# Fitting a nanobody to the helices of an Hpt domain

A binder at this site has to cover exposed hydrophobic side chains while accommodating the acidic and basic groups around them, which are costly to take out of water without a partner. The surface is mostly helical and belongs to an Hpt domain-containing protein from Sinirhodobacter.

Target sequence: MPAPSFSGPMPAQLAKALADAREQFIRRLVPQIVEIERLQAALDEPGQLAGAIGRLAAIIHKISGVAATVGFPDLGAQAAALDLQLQRLLRTPRPRVPTGLSAMLERLMDLMEDAAFDG

The starting binder is a nanobody of 121 residues: EVKLVESGGGLVQPGGSLRLSCAASGRDFDIILNGWYRQTPGKQRDLVAGIWDNGKTKYGDSVKGRFTISRDNTKNTVYLQMNSLKPEDTAVYYCAARAYDRVTGESFPYWGQGTQVTVSS

All structures and effects on binding described here come from computation, not measurement. Numbering runs sequentially along each chain and follows no antibody scheme. Each variant carries replacements in the binder and is compared with its parent, the best design up to that point.

## CDR1 and CDR2 at the acidic patch

What is the net effect on binding when the starting design receives Lys56Arg?

Result: A large predicted loss. In the parent, Lys56 forms salt bridges with target Asp110 and Glu113 and rests against the latter. Arginine keeps the charge, but the variant cannot be placed reliably on the target. Its broader tip may fit poorly in this parent's CDR2.

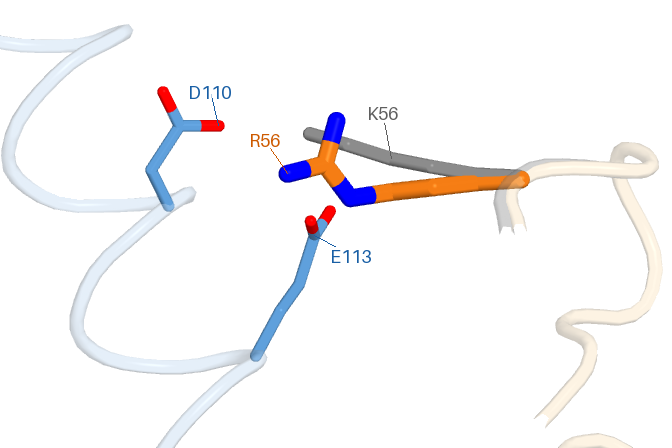
Lys56Arg is laid onto the parent's pose near target Asp110 and Glu113, with the old side chain gray, the new one orange and target residues blue. In every panel, a dashed line is a polar contact in that particular model; the text goes by what most predictions agree on, which may be fewer bonds.

What happens to binding in the Leu33Val variant?

Result: It is predicted to fall sharply. Leu33 in CDR1 lies against target Ala116 and Phe117, and no dependable pose emerges with valine. Being shorter and branched nearer the backbone, valine probably cannot cover the same hydrophobic surface.

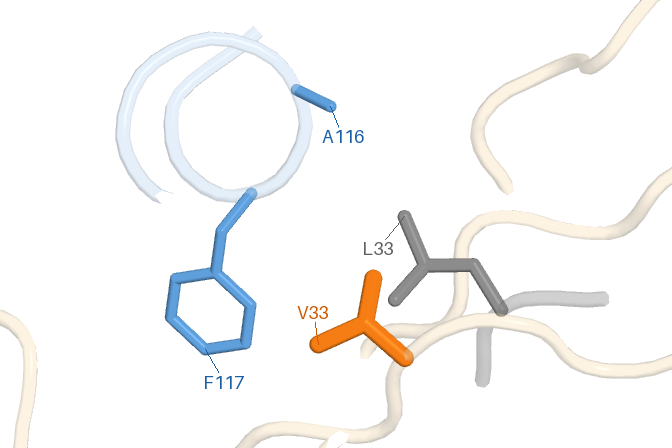
Leu33Val is shown with target Ala116 and Phe117.

Is Trp52Ser affinity-enhancing, affinity-reducing or affinity-neutral?

Result: Affinity-reducing, by prediction. Trp52 in CDR2 spreads its ring over target Val30, Ile33 and Glu113. With serine the binding arrangement becomes uncertain, suggesting that this parent depends on the ring's packing.

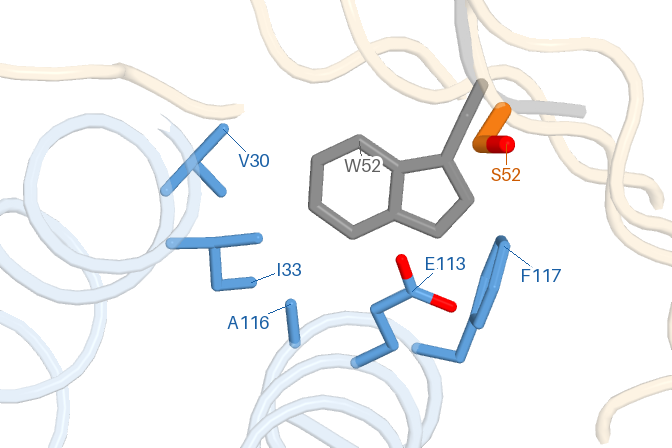
Trp52Ser appears among target Val30, Ile33, Glu113, Ala116 and Phe117.

What net effect does Lys58Tyr have on binding?

Result: A large computed loss. Lys58 in CDR2 does two jobs, lying along target Asp114 and Phe117 while pairing its charge with the aspartate. The variant has no trustworthy pose. A rigid, neutral ring presumably cannot supply this combination of packing and charge.

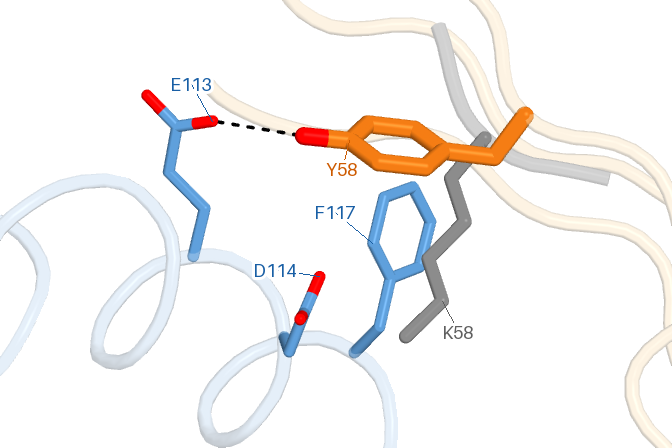
Lys58Tyr is drawn beside target Glu113, Asp114 and Phe117.

## CDR3 around target Arg27, and its partner loops

How does binding respond to Tyr100Ser?

Result: It is expected to go down. Tyr100 in CDR3 sits against target Pro31, a common pairing of aromatic and proline rings. Serine probably offers too little nonpolar surface, although the variant's placement is too uncertain to confirm this.

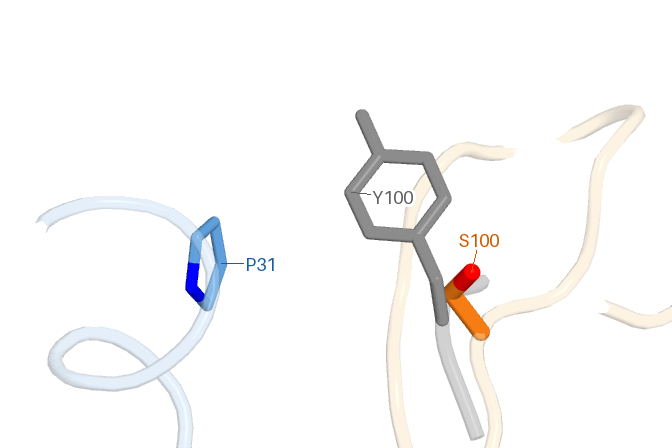
Tyr100Ser is overlaid on the parent's pose beside target Pro31.

Does Ser107Gly enhance affinity, reduce it or leave it alone?

Result: It greatly enhances predicted affinity, and this variant becomes the parent. Ser107 in CDR3 touches target Val30 and hydrogen-bonds to the backbone of target Arg27 through both its main chain and its side chain. Glycine keeps only the bond between backbones, and binder Arg98 now lies near the like charge of Arg27.

These contacts do not explain the gain. Glycine may allow a backbone conformation or a close approach that a side chain hinders.

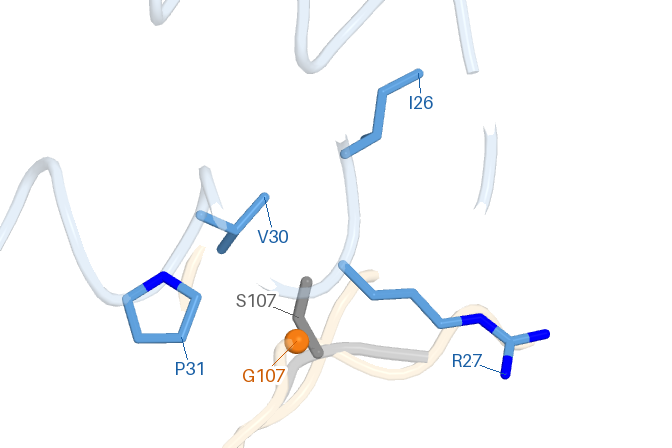
Ser107Gly is shown with target Ile26, Arg27, Val30 and Pro31.

What is the net effect of Arg98Lys on the new parent?

Result: A large loss in modelled binding. Arg98 in CDR3 forms a salt bridge with target Glu23 and lies against Ile26 and Val30. Of these, lysine retains only Val30, and it adds a hydrogen bond to the backbone of target Ala116. Binder Glu106, Gly107 and Phe108 all lose their contacts with target Arg27, so arginine's reach and forked tip seem to position the whole loop.

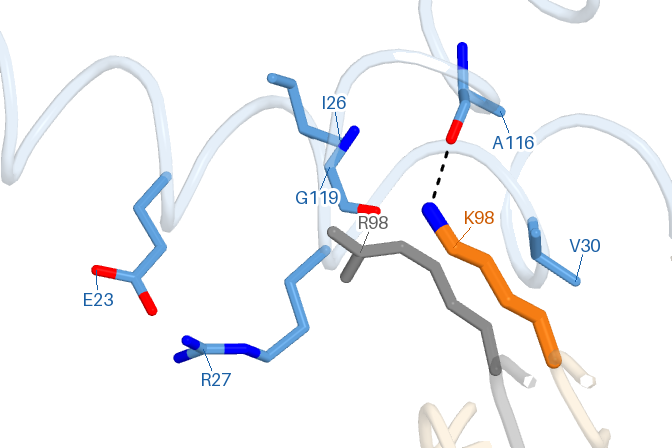
Arg98Lys appears with target Glu23, Ile26, Arg27, Val30 and Ala116.

What happens to binding when Lys58Met and Glu106Tyr are made together?

Result: It is predicted to drop steeply. In the parent, binder Lys58 engages target Asp114 and Phe117, while binder Glu106 leans on target Arg27. The variant cannot be positioned with confidence. Each replacement removes a charge near an opposite one, so either or both could be responsible.

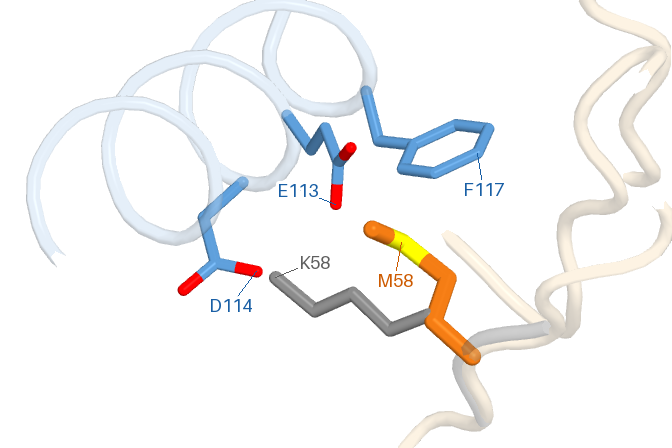
Lys58Met is laid onto the parent's pose near target Glu113, Asp114 and Phe117.

How would you categorise the effect of Gly107Asn on affinity?

Result: Affinity-reducing in the prediction. Glycine offers just its backbone bond to target Arg27, whereas asparagine hydrogen-bonds to that residue and presses against both it and Val30. Framework Tyr37 also gains packing with target Phe117. The extra contacts bring no net benefit, consistent with a loop that prefers glycine's conformational freedom.

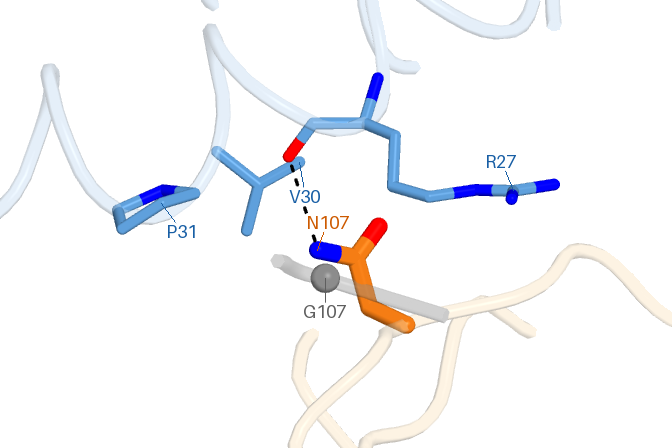
Gly107Asn is drawn with target Arg27, Val30 and Pro31.

What net change in binding follows Pro109Asn?

Result: A large predicted loss. Pro109 in CDR3 rests on target Arg27, which asparagine only grazes. Binder Arg98 loses its salt bridge to target Glu23 and bonds to the Ala116 backbone, while binder Glu106 leaves target Arg27. New packing by binder Tyr37 and Tyr100 does not compensate. Proline's rigidity plausibly keeps CDR3 in register.

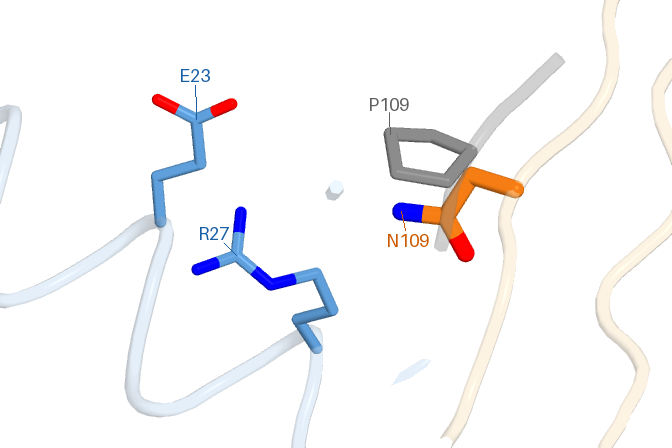
Pro109Asn is shown near target Glu23 and Arg27.

What becomes of binding when Leu33Val accompanies Gly107Gln?

Result: It is expected to fall a long way. The parent's Leu33 covers target Val30 and Phe117, and its Gly107 bonds to the backbone of target Arg27. The variant yields no reliable pose. Both replacements are suspect, given the earlier results at these positions, but their shares cannot be separated.

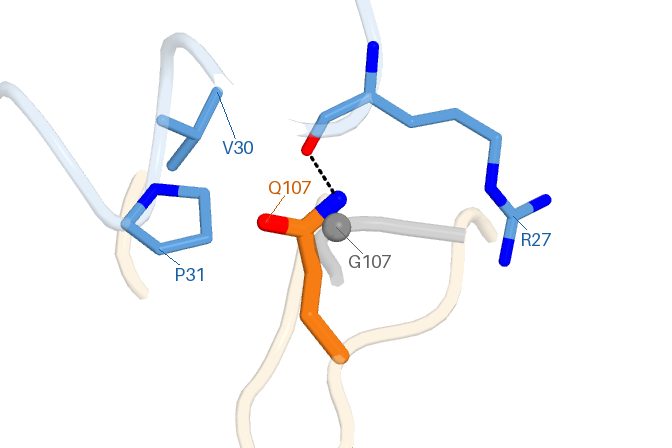
Gly107Gln appears beside target Arg27, Val30 and Pro31.

## The binder loops between target Glu37 and Phe117

With Gly107 in the parent, is Trp52Ser affinity-enhancing, affinity-reducing or affinity-neutral?

Result: Affinity-enhancing, as modelled, and Ser52 is carried forward. Tryptophan here contacts target Val30, Ile33, Glu113, Ala116 and Phe117, while serine scarcely reaches Glu113. Binder Ile32 gains packing against target Val34, and binder Asp53 comes close to the like charge of target Glu37.

The contacts alone do not account for this reversal of the earlier outcome. Perhaps, once CDR3 is better seated, removing the bulky ring lets the other loops settle. A replacement's effect can depend on its parent.

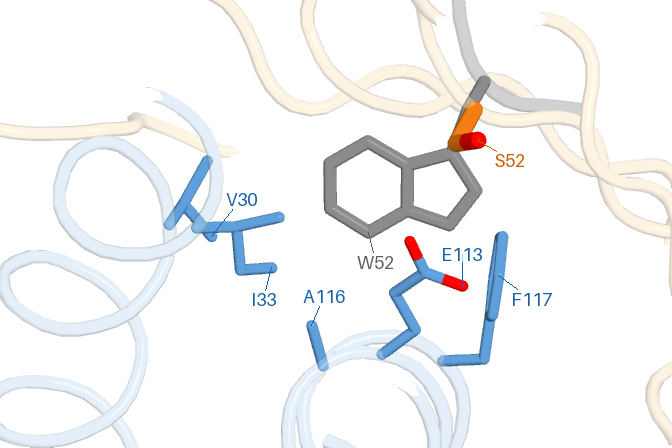
Trp52Ser is shown among target Val30, Ile33, Glu113, Ala116 and Phe117.

What is the net effect of combining Asn54Tyr and Phe108Asp?

Result: Essentially no change in predicted binding, so the parent stays. In CDR2, tyrosine trades asparagine's hydrogen bond with target Glu37 for one with Glu113, and lies against both glutamates and Ile33. In CDR3, aspartate swaps packing on target Arg27 for a salt bridge, and binder Glu106 gains a hydrogen bond to target Gln24. The replacements may each be neutral, or they may cancel.

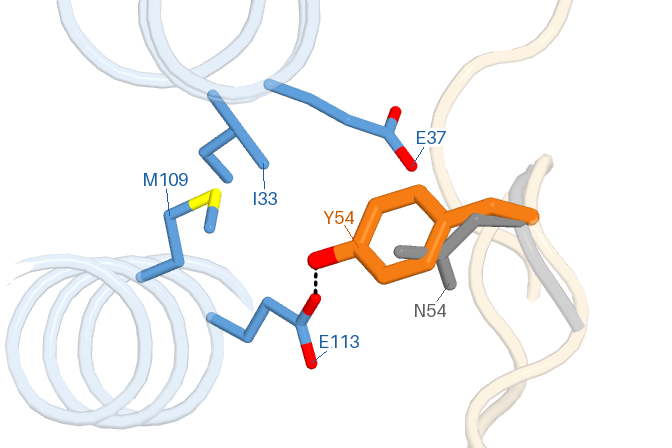
Asn54Tyr is drawn with target Ile33, Glu37, Met109 and Glu113.

What happens to binding with Asn54Ser alone?

Result: It is predicted to stay about level, and Asn54 is retained. The shorter serine gives up the hydrogen bond to target Glu37, while binder Ile32 picks up contact with target Pro31. That bond seems to be worth little, perhaps because water can take its place.

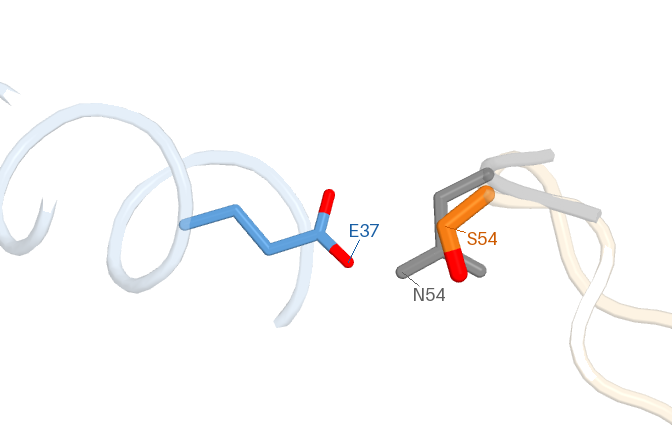
Asn54Ser appears next to target Glu37.

Does Asn34Asp raise affinity, lower it or make no difference?

Result: It lowers computed affinity severely. Asn34 in CDR1 only brushes target Phe117, yet the aspartate variant has no dependable pose. So light a contact does not explain the loss. A negative charge may be costly beside a hydrophobic ring on an already acidic surface.

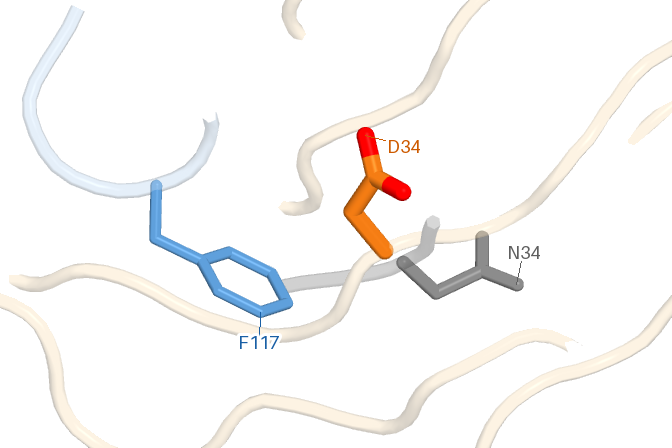
Asn34Asp is overlaid on the parent's pose near target Phe117.

What net effect on binding comes from Lys56Asn?

Result: About none is predicted, and the parent is kept. Lys56 now forms salt bridges with target Glu106 and Asp110, whereas asparagine merely skims Glu113. However, binder Lys58 takes up a salt bridge and a backbone hydrogen bond with target Asp110, and binder Ser52 bonds to target Glu113. These neighbours may make up the difference.

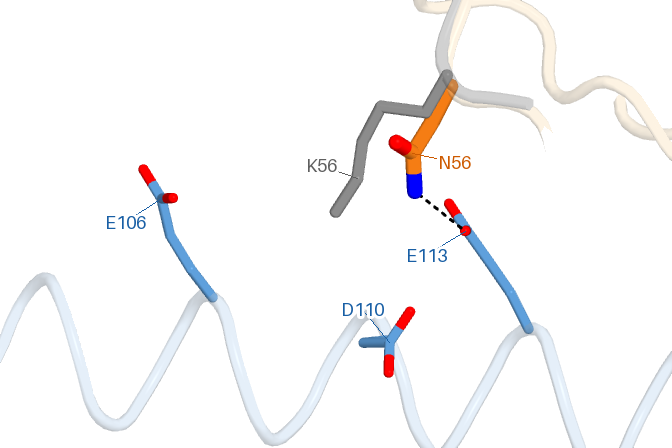
Lys56Asn is shown with target Glu106, Asp110 and Glu113.

How does binding respond to Lys56Arg together with Tyr100Met?

Result: It is predicted to go up, and both replacements enter the parent. Arg56 pairs with target Glu106 and Glu113, where lysine pairs with Glu106 and Asp110. Binder Lys58 takes over Asp110 and also rests on Glu113. Met100, like tyrosine, covers target Pro31.

Fuller pairing of the acidic patch may help, and Ser52 may leave arginine room that the starting design lacks. Neither replacement is tested alone in this parent, so neither can claim the gain.

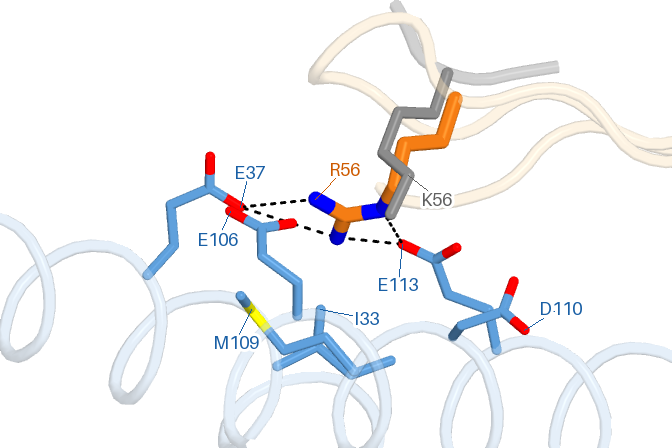
Lys56Arg is drawn with target residues including Glu106, Asp110 and Glu113.

Is the pair Ile32Tyr and Gly35Trp affinity-enhancing, affinity-reducing or affinity-neutral?

Result: Strongly affinity-reducing, by prediction. In CDR1, Tyr32 keeps isoleucine's contacts with target Val30 and Val34, adds Ile33 and Glu113, and hydrogen-bonds to the latter. Trp35 lies against target Phe117, which glycine hardly meets. Yet binder Tyr37 loses its bond to the Phe117 backbone, and binder Lys58 loses its hold on target Asp110. The added bulk may displace these polar contacts, though either ring could be at fault.

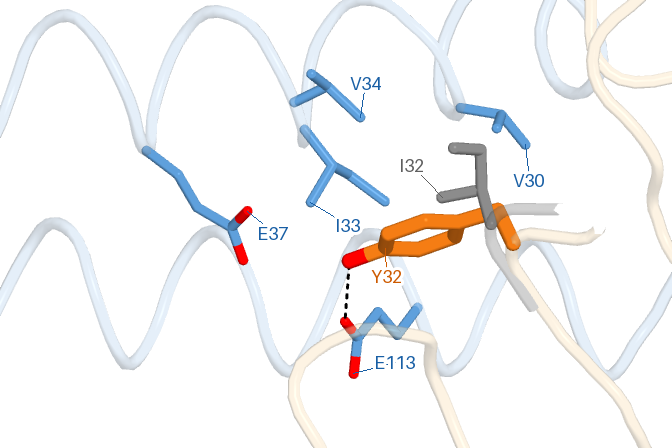
Ile32Tyr appears among target Val30, Ile33, Val34, Glu37 and Glu113.

## The whole interface

The best design carries Trp52Ser, Lys56Arg, Tyr100Met and Ser107Gly. Its interface is modelled with confidence, and its predicted binding is far better than that of the starting nanobody.

Final sequence: EVKLVESGGGLVQPGGSLRLSCAASGRDFDIILNGWYRQTPGKQRDLVAGISDNGRTKYGDSVKGRFTISRDNTKNTVYLQMNSLKPEDTAVYYCAARAMDRVTGEGFPYWGQGTQVTVSS

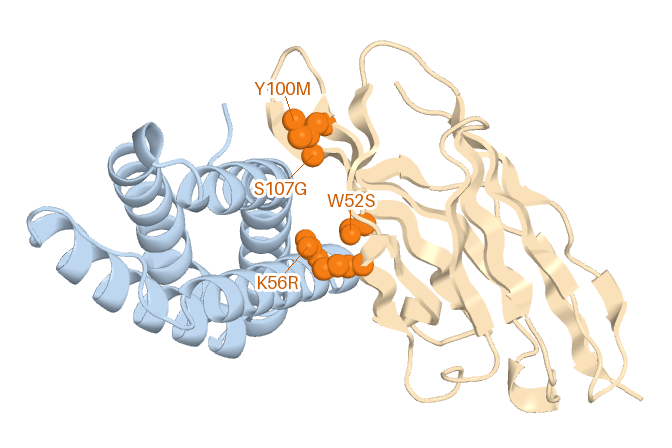
The final complex shows the target in pale blue and the binder in pale orange, with side chains that differ from the start as orange spheres.

In CDR3, the predictions favour a loop held against target Arg27, with glycine at binder position 107, proline at 109 and arginine at 98 reaching target Glu23. Binder position 100 appears to need enough nonpolar surface to cover target Pro31, which methionine and tyrosine both provide.

Around target Phe117, they favour packing by binder Leu33 and framework Leu47, with binder Tyr37 bonding to the target backbone. Binder Ile32 covers target Val30 and Val34. At the acidic patch, binder Lys58 supplies both charge and packing, supported by Arg56. Position 54 is tolerant, while the preferences at 52 and 56 depend on context: the small Ser52 is favoured only in the parent carrying Gly107.

The predictions argue against giving binder position 107 a side chain, shortening Leu33 or Arg98, loosening the loop at Pro109, neutralising Lys58, placing an acid at 34 or installing large rings at 32 and 35 together. They favour preserving the seating of CDR3 and the charge pairs of Arg98 and Lys58 over simply adding contacts.